# Minibinder design review: a Stentor malectin domain-containing protein

The target is a malectin domain-containing protein from Stentor coeruleus.

Target sequence: MKAIDGLFILTLTFKIVESCSTGKIYDLTYYFESSTNDILTCDNRAPVKAVSPGIYALNGPPALASIWDSKTNTNAYHCTMTEYFFIPALPYYVLITTFGDDYITVKINDVQVSEISTTAQCTYQVDKVATSYIKPGLNKLYIDANNQGSYGLFAYRLKIVSKFAA

Starting binder: MSEEEIYRALMRGFRALLKSLDEDEDPFEAVREMLKAAKAVNERLAERFKERFRSLGVPESVIKKAEEAA

Structure prediction before any mutation:
Amino acid sequence: MKAIDGLFILTLTFKIVESCSTGKIYDLTYYFESSTNDILTCDNRAPVKAVSPGIYALNGPPALASIWDSKTNTNAYHCTMTEYFFIPALPYYVLITTFGDDYITVKINDVQVSEISTTAQCTYQVDKVATSYIKPGLNKLYIDANNQGSYGLFAYRLKIVSKFAA
Amino acid sequence: MSEEEIYRALMRGFRALLKSLDEDEDPFEAVREMLKAAKAVNERLAERFKERFRSLGVPESVIKKAEEAA
């Protein structure tokens, strides 16, 4: 998995074939995951690019990349994230996995994902069905992560299975 | 949403799709769908995506065919 972007570029150069539709079944599983590319707004401060806080590993399963606004800002009490993601195919099965230190609230397309508890402290919430919140095209993921003290962090992973329309 | 926010969302989708493809899978349909989505917003955004595809090593022939099919 480590050189996936590099491997994919190499794959593109080797596998580029003139083919408009091969009749291949295009059930693709793909992921939107927390990363240091996410933008966080914490405690009414200016938005910043997320960092890995490095305080403990979220090994899962599944392994998650924990994020916060700073490694050294131990007292941020709320971080919010609004990230948009585009789904170009028909999504028919979606799972969400989260972790919040201490608590996490998730909304997709302005609807709270009720399958994710807002009162389960420091808990892996694994593979909750989120299919009904997701639509083809543009989607909005909103997360409010609450830290009760010391270091905060949160993580998420959306697993999406789509039938890819040719 | 600003054009930059839309571009970011589309690129996130494209990167997610690229990571899901096996080495032997044809990326044509992923490229086509991203160009289709970008074109629906505006032609300037579609041109940005074509430049990005070129920088990622997608051959011009694939980009051209995907654009014609979009």
């Amino acid at each position: 998995m480590k050189a996936i972007d590099g491997l994919f570029i190499l794959t593109l150069t080797f596998k580029i074939v003139e083919s408009c539709s091969t009749g291949k079944i295009y059930d693709l599983t793909y992921y939107f995951e927390s990363s240091t590319n996410d933008i966080l707004t914490c405690d009414n401060r200016a938005p910043v690019k997320a960092v890995s806080p490095g305080i403990y590993a979220l090994n899962g399963p599944p392994a998650l990349a924990s994020i916060w606004d700073s490694k050294t800002n131990t007292n941020a009490y709320h971080c919010t994230m609004t990230e948009y993601f585009f789904i170009p195919a028909l999504p028919y099965y979606v799972l969400i996995t989260t972790f919040g230190d201490d608590y996490i609230t998730v909304k997709i397309n302005d609807v709270q994902v009720s399958e994710i508890s807002t009162t389960a402290q420091c808990t892996y919430q694994v593979d909750k069905v989120a299919t009904s919140y997701i639509k083809p095209g543009l989607n909005k993921l909103y997360i409010d992560a609450n830290n009760q003290g010391s270091y905060g962090l949160f993580a998420y992973r959306l697993k999406i299975v789509s039938k890819f329309a040719a | 949403m600003s054009e930059e926010e839309i571009y970011r969302a589309l690129m996130r989708g494209f990167r997610a799709l690229l990571k899901s493809l096996d080495e032997d899978e044809d990326p044509f349909e992923a490229v086509r769908e991203m160009l289709k989505a970008a074109k629906a917003v505006n032609e300037r955004l579609a041109e940005r995506f074509k430049e990005r595809f070129r920088s990622l090593g997608v051959p011009e022939s694939v980009i051209k065919k995907a654009e014609e099919a979009a």

All structures and outcomes here are model predictions; none comes from an experiment.

## The binder's N-terminus, first helix and following loop

Trial 1 makes M1P at the binder's N-terminus, where methionine packs on target Y84 and L138. The M1P change is predicted to help binding, and the variant becomes the current lead. The pose shifts: proline keeps target Y84 and binder E5 joins it, though binder A9 loses its backbone hydrogen bond to target F86. A compact, rigid ring may suit this aromatic edge.

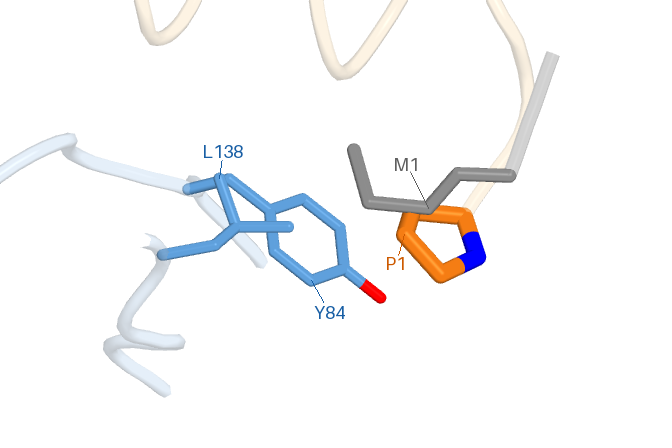
M1P beside target Y84 and L138, with the old side chain gray, the new one orange and target residues blue. The close-ups each come from a single predicted structure, whose polar contacts are dashed; the text follows the consensus of the predictions, so the two can differ.

Trial 2 makes L21H, replacing a loop leucine that grazes target L28. L21H — predicted call: worse. Histidine finds no steady contact, and binder L17 and S20 lose target Y30. The more polar ring probably fits this hydrophobic patch poorly.

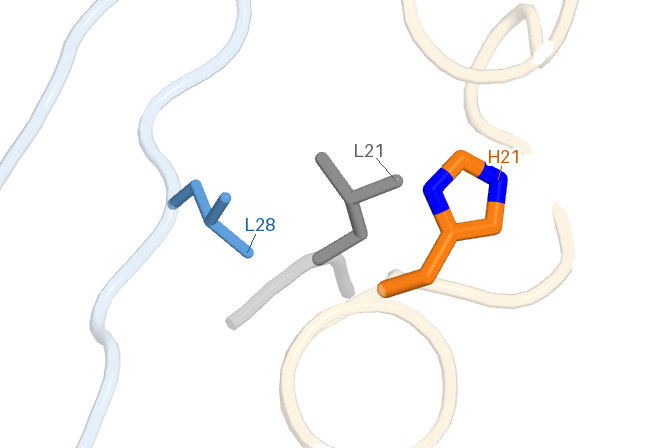
L21H near target L28.

Trial 3 combines P1M, K19M and D26Q. The proline rests on target Y84, the lysine brushes target E33, and the aspartate skims target V17 and S19. In this binder, the trio is predicted to reduce binding sharply. No reliable pose emerges. Since the starting design accommodates M1, suspicion falls on the other edits or the combination.

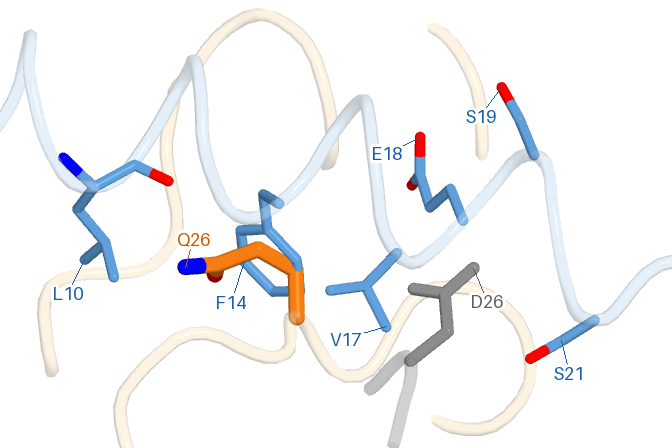
D26Q overlaid on the earlier pose, near target F14, V17, E18 and S19.

Trial 4 makes G13S in the first helix, where glycine hardly reaches target F32 and F86. The G13S change is predicted to help binding and joins the current lead. Serine packs on both rings and hydrogen-bonds to the target F86 backbone. It likely fills a small gap, and it also favors a helix more than glycine does.

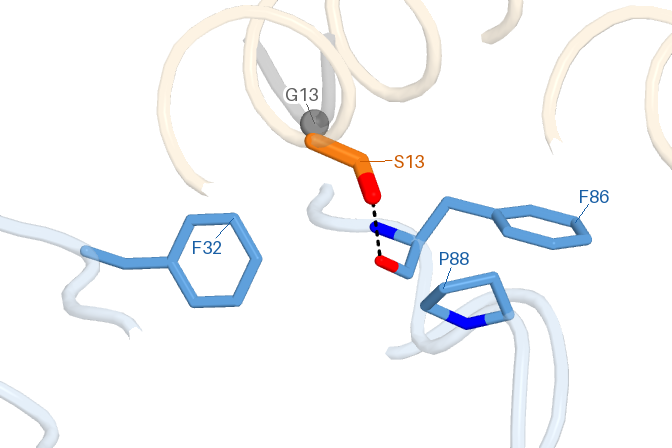
G13S with target F32, F86 and P88.

## Around the binder's loop and second helix

Trial 5 pairs E25Q, at a loop residue grazing target I16, with L56F, at a third-helix residue lying on target I9. The pair — predicted call: much better, so both are carried forward. In a shifted pose, Q25 packs on target Y26 and F56 on target L10, while binder S20 gains target L28 and a hydrogen bond to the target T29 backbone. Removing a charge or enlarging a hydrophobic side chain could each contribute.

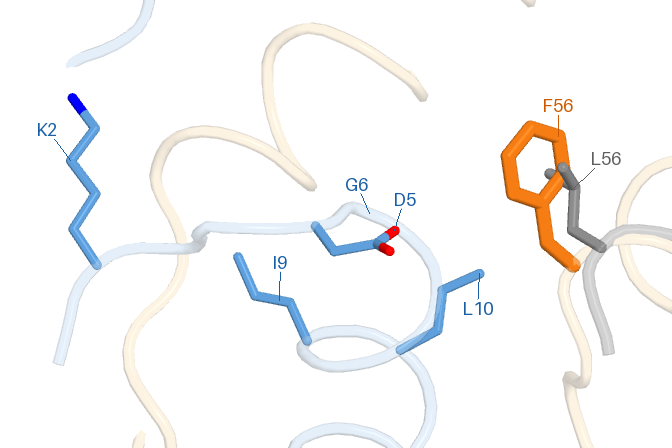
L56F with target G6, I9 and L10.

Trial 6 combines D22G and E23P in the loop, where aspartate brushes target T13 and glutamate packs on target L12. In this binder, the pair is predicted to reduce binding. Neither new residue holds a contact, and binder L21 loses target Y26. Glycine and proline both alter backbone preferences, so the loop may be reshaped.

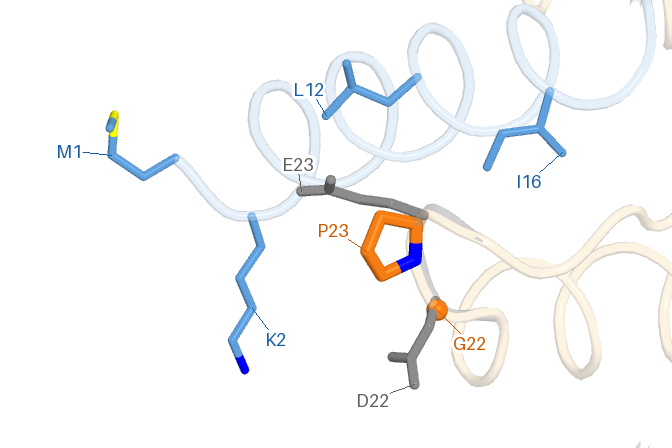
D22G and E23P near target L12 and I16.

Trial 7 makes E29V in the second helix. The glutamate packs on target F164 and A165 and hydrogen-bonds to the latter's backbone. The E29V change is predicted to hurt binding. The pose shifts, and valine keeps only target F164. Binder R32 picks up a bond to the target A165 backbone, but apparently cannot compensate.

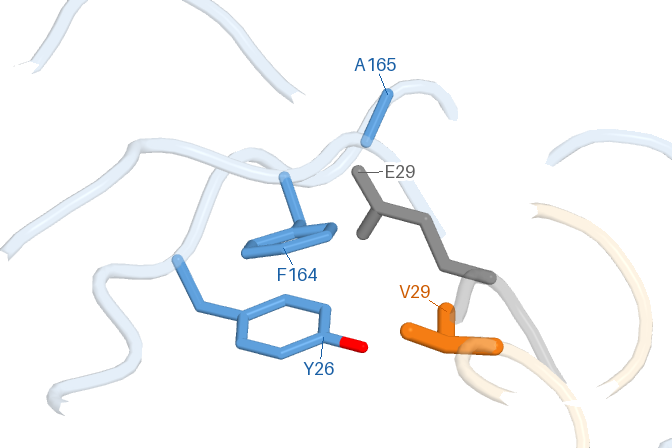
E29V with target Y26, F164 and A165, the old binder overlaid on the new pose.

Trial 8 combines F14I, S20A and E23Y. The phenylalanine has no steady contact, the serine packs on target L28 and Y30 and bonds to the target T29 backbone, and the glutamate touches target L12. The trio — predicted call: better, and all three enter the current lead. A20 keeps the packing without the hydrogen bond, while I14 and Y23 hold no contact. The contacts do not explain the gain, though alanine may steady the helix.

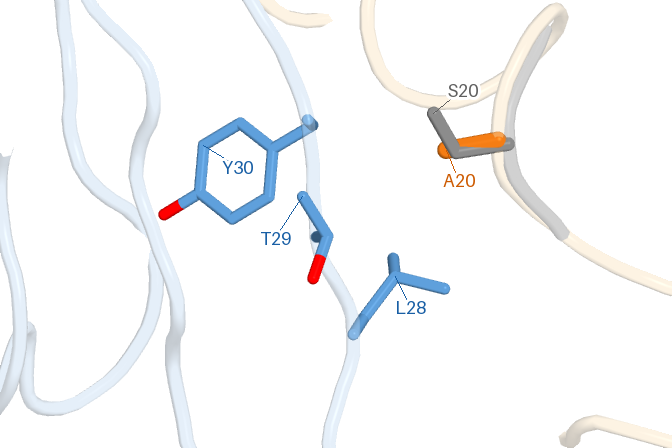
S20A with target L28, T29 and Y30.

Trial 9 pairs S13G with R15I. The serine packs on and bonds to target F86, and the arginine grazes target N37. In this binder, the pair is predicted to reduce binding greatly. Glycine only skims target F32 and F86, and isoleucine has no steady partner. Trial 4 suggests that losing serine matters, though R15I may add to the cost.

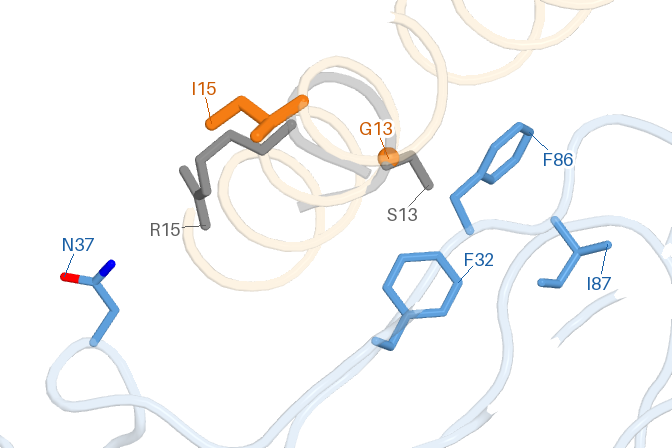
S13G and R15I with target F32, N37 and F86.

Trial 10 applies E29V to the current lead, whose glutamate packs on target F164 and bonds to the target A165 backbone. The E29V change is predicted to hurt binding severely. Valine touches target Y26, F164, A165 and A166, but the pose shifts and binder L21 and Q25 lose target Y26. Broader hydrophobic contact seems a poor substitute for glutamate's reach and hydrogen bond.

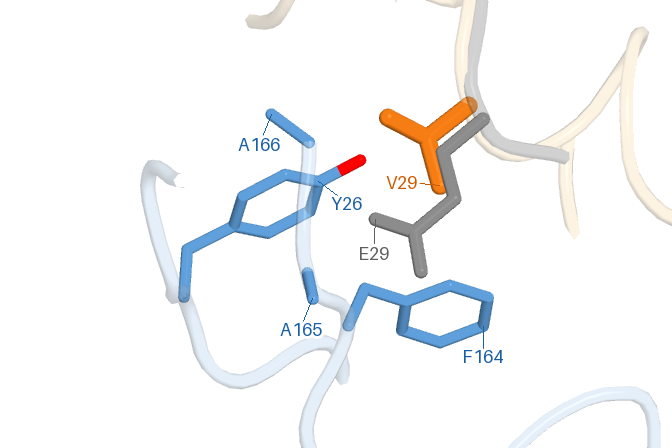
E29V with target Y26 and F164 to A166, the old binder overlaid on the new pose.

## The target's aromatic face and its edges

Trial 11 combines S13A and M34I. Both old residues pack on target F86, and serine also bonds to its backbone. The pair — predicted call: no real difference, so the current lead stays. Both replacements keep the packing, although the hydrogen bond goes, as does binder R12's salt bridge to target E83. Filling the space at binder position 13 may matter more than the hydroxyl.

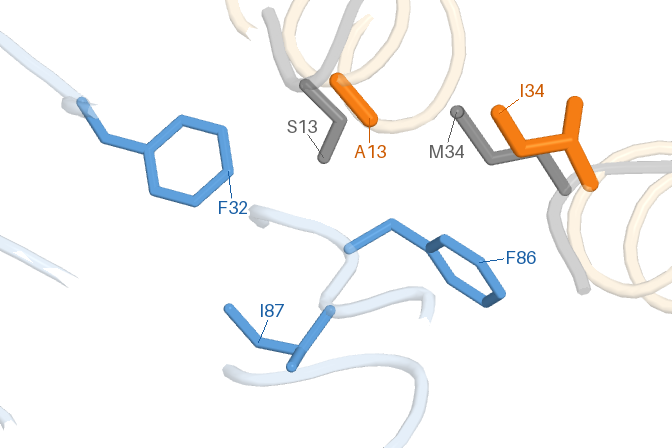
S13A and M34I with target F32, F86 and I87.

Trial 12 combines M11L, A16S and E29V. The methionine has no steady contact, the alanine sits on target Y30 and F32, and the glutamate holds target F164 and A165. In this binder, the trio is predicted to reduce binding greatly. L11 stays uninvolved, S16 trades target Y30 for a bond to the target Y31 backbone, and V29 packs on target F164 and A166 without a hydrogen bond. Given its solo trials, E29V is the likeliest cause.

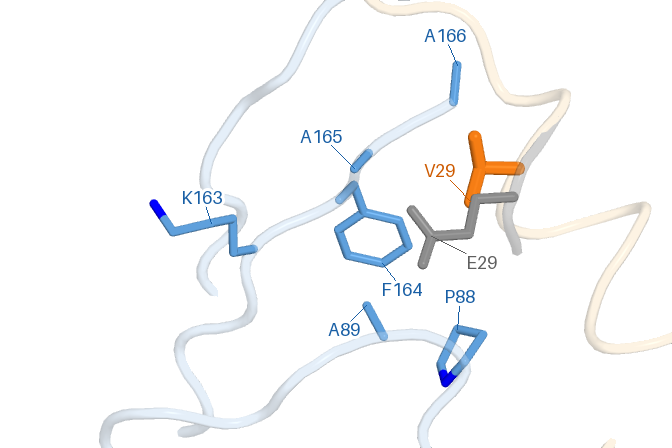
E29V with target F164, A165 and A166.

Trial 13 pairs A16S, at the alanine on target Y30 and F32, with K36R, at a lysine lacking steady contact. The change is predicted to be about neutral for binding and is not kept. Serine retains target F32 and bonds to the target Y31 backbone, but binder positions 16 and 20 both lose target Y30. R36 makes no contact. The new bond may simply offset the lost packing.

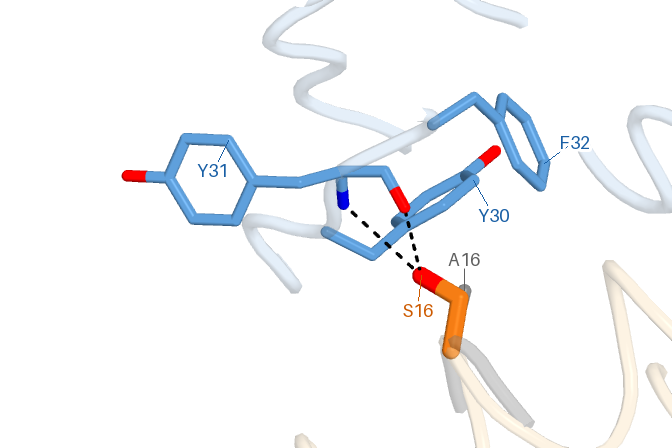
A16S with target Y30, Y31 and F32.

Trial 14 makes P1W, where proline packs on target Y84 and L138. P1W — predicted call: worse. Tryptophan keeps both and extends to target N139 and K140 as the pose shifts. The added contacts do not explain the loss; perhaps the bulky ring pushes the helix into a poorer position.

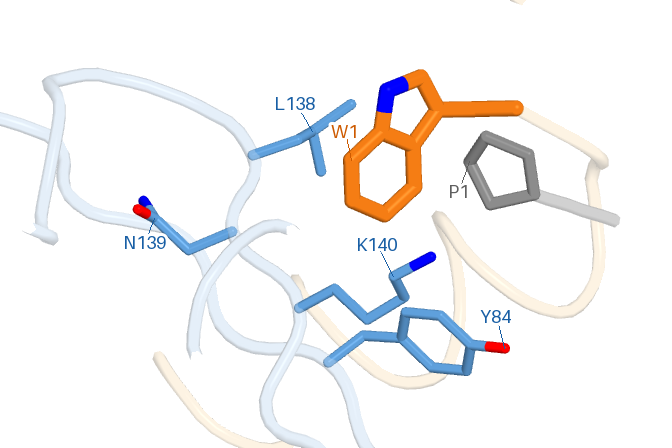
P1W with target Y84, L138, N139 and K140.

Trial 15 combines F28I, A30Y and K65L. The phenylalanine packs on target A166, the alanine on target P88, and the lysine has no steady partner. In this binder, the trio is predicted to reduce binding sharply. The pose shifts, I28 and L65 hold no contact, and binder Y30 bonds to the target G6 backbone. Tyrosine may be too large for the space beside target P88, though no trial isolates it.

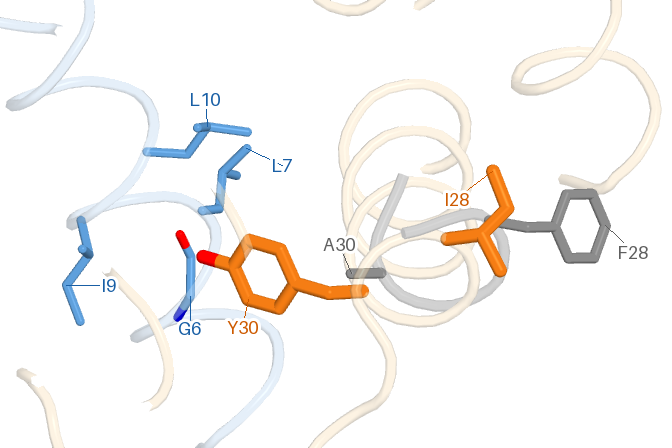
A30Y and F28I near target G6, L7, I9 and L10, the old binder overlaid on the new pose.

Trial 16 combines A16I, Q25W and F28L. The alanine touches target Y30 and F32, the glutamine target Y26, and the phenylalanine target A166. The change is predicted to hurt binding severely. In a shifted pose, I16 moves from target F32 toward target L28, W25 covers target Y26 and L28, and binder L28 loses contact. Binder L17 and A20 also lose packing, suggesting that added bulk displaces the helix.

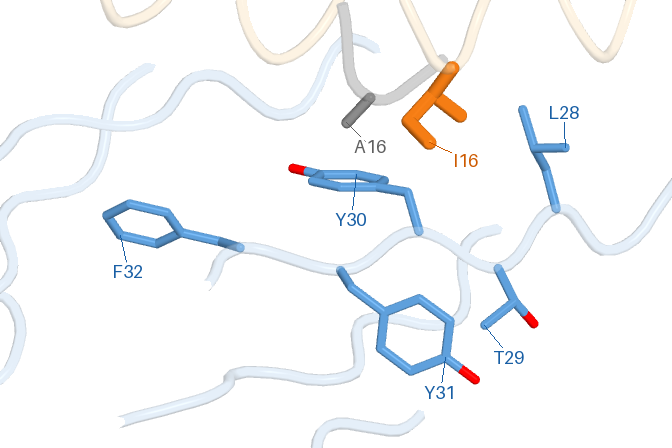
A16I with target L28, Y30 and F32.

Trial 17 makes L17E, replacing a leucine that packs on target Y30. L17E — predicted call: much worse. The variant has no dependable pose, probably because burying a carboxylate on this hydrophobic surface is costly.

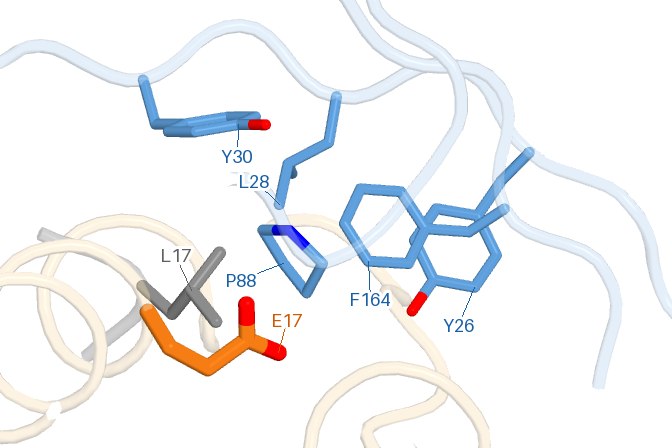
L17E overlaid on the earlier pose, with target Y26, L28, Y30, P88 and F164.

## What the target wants

The best design comes from trial 8 and carries M1P, G13S, F14I, S20A, E23Y, E25Q and L56F. It is predicted to bind far better than the start, with a confidently modelled interface.

Final binder: PSEEEIYRALMRSIRALLKALDYDQDPFEAVREMLKAAKAVNERLAERFKERFRSFGVPESVIKKAEEAA

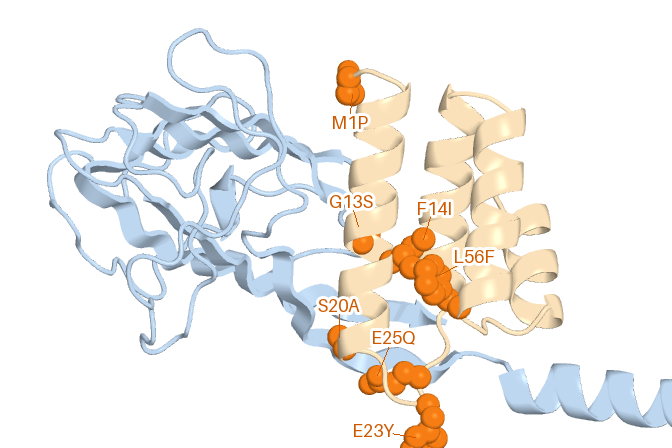
The final complex, with the target pale blue, the binder pale orange and changed side chains as orange spheres.

The predictions favor close packing on the target's aromatic strands. Binder positions 13, 16 and 20 suit small residues, alanine or serine, against target F86, F32, Y30 and L28. Binder L17 and L21 supply hydrophobic cover for target Y30, Y26 and L28, while binder L10, M34 and A37 surround target F86. At binder position 1, proline is preferred beside target Y84.

Polar contacts flank this core. Binder E29, bonded to the target A165 backbone, consistently outperforms valine. Binder R8 and R12 form salt bridges to target E83, and R12 also to target D38, though neither arginine is edited.

The predictions argue against charge at binder position 17, histidine at 21, glycine at 13 and tryptophan at 1. Bulk at binder positions 16 and 30 and replacing binder F28 are also suspect, but only from combined edits. Extra contacts alone are a poor guide to predicted binding on this target.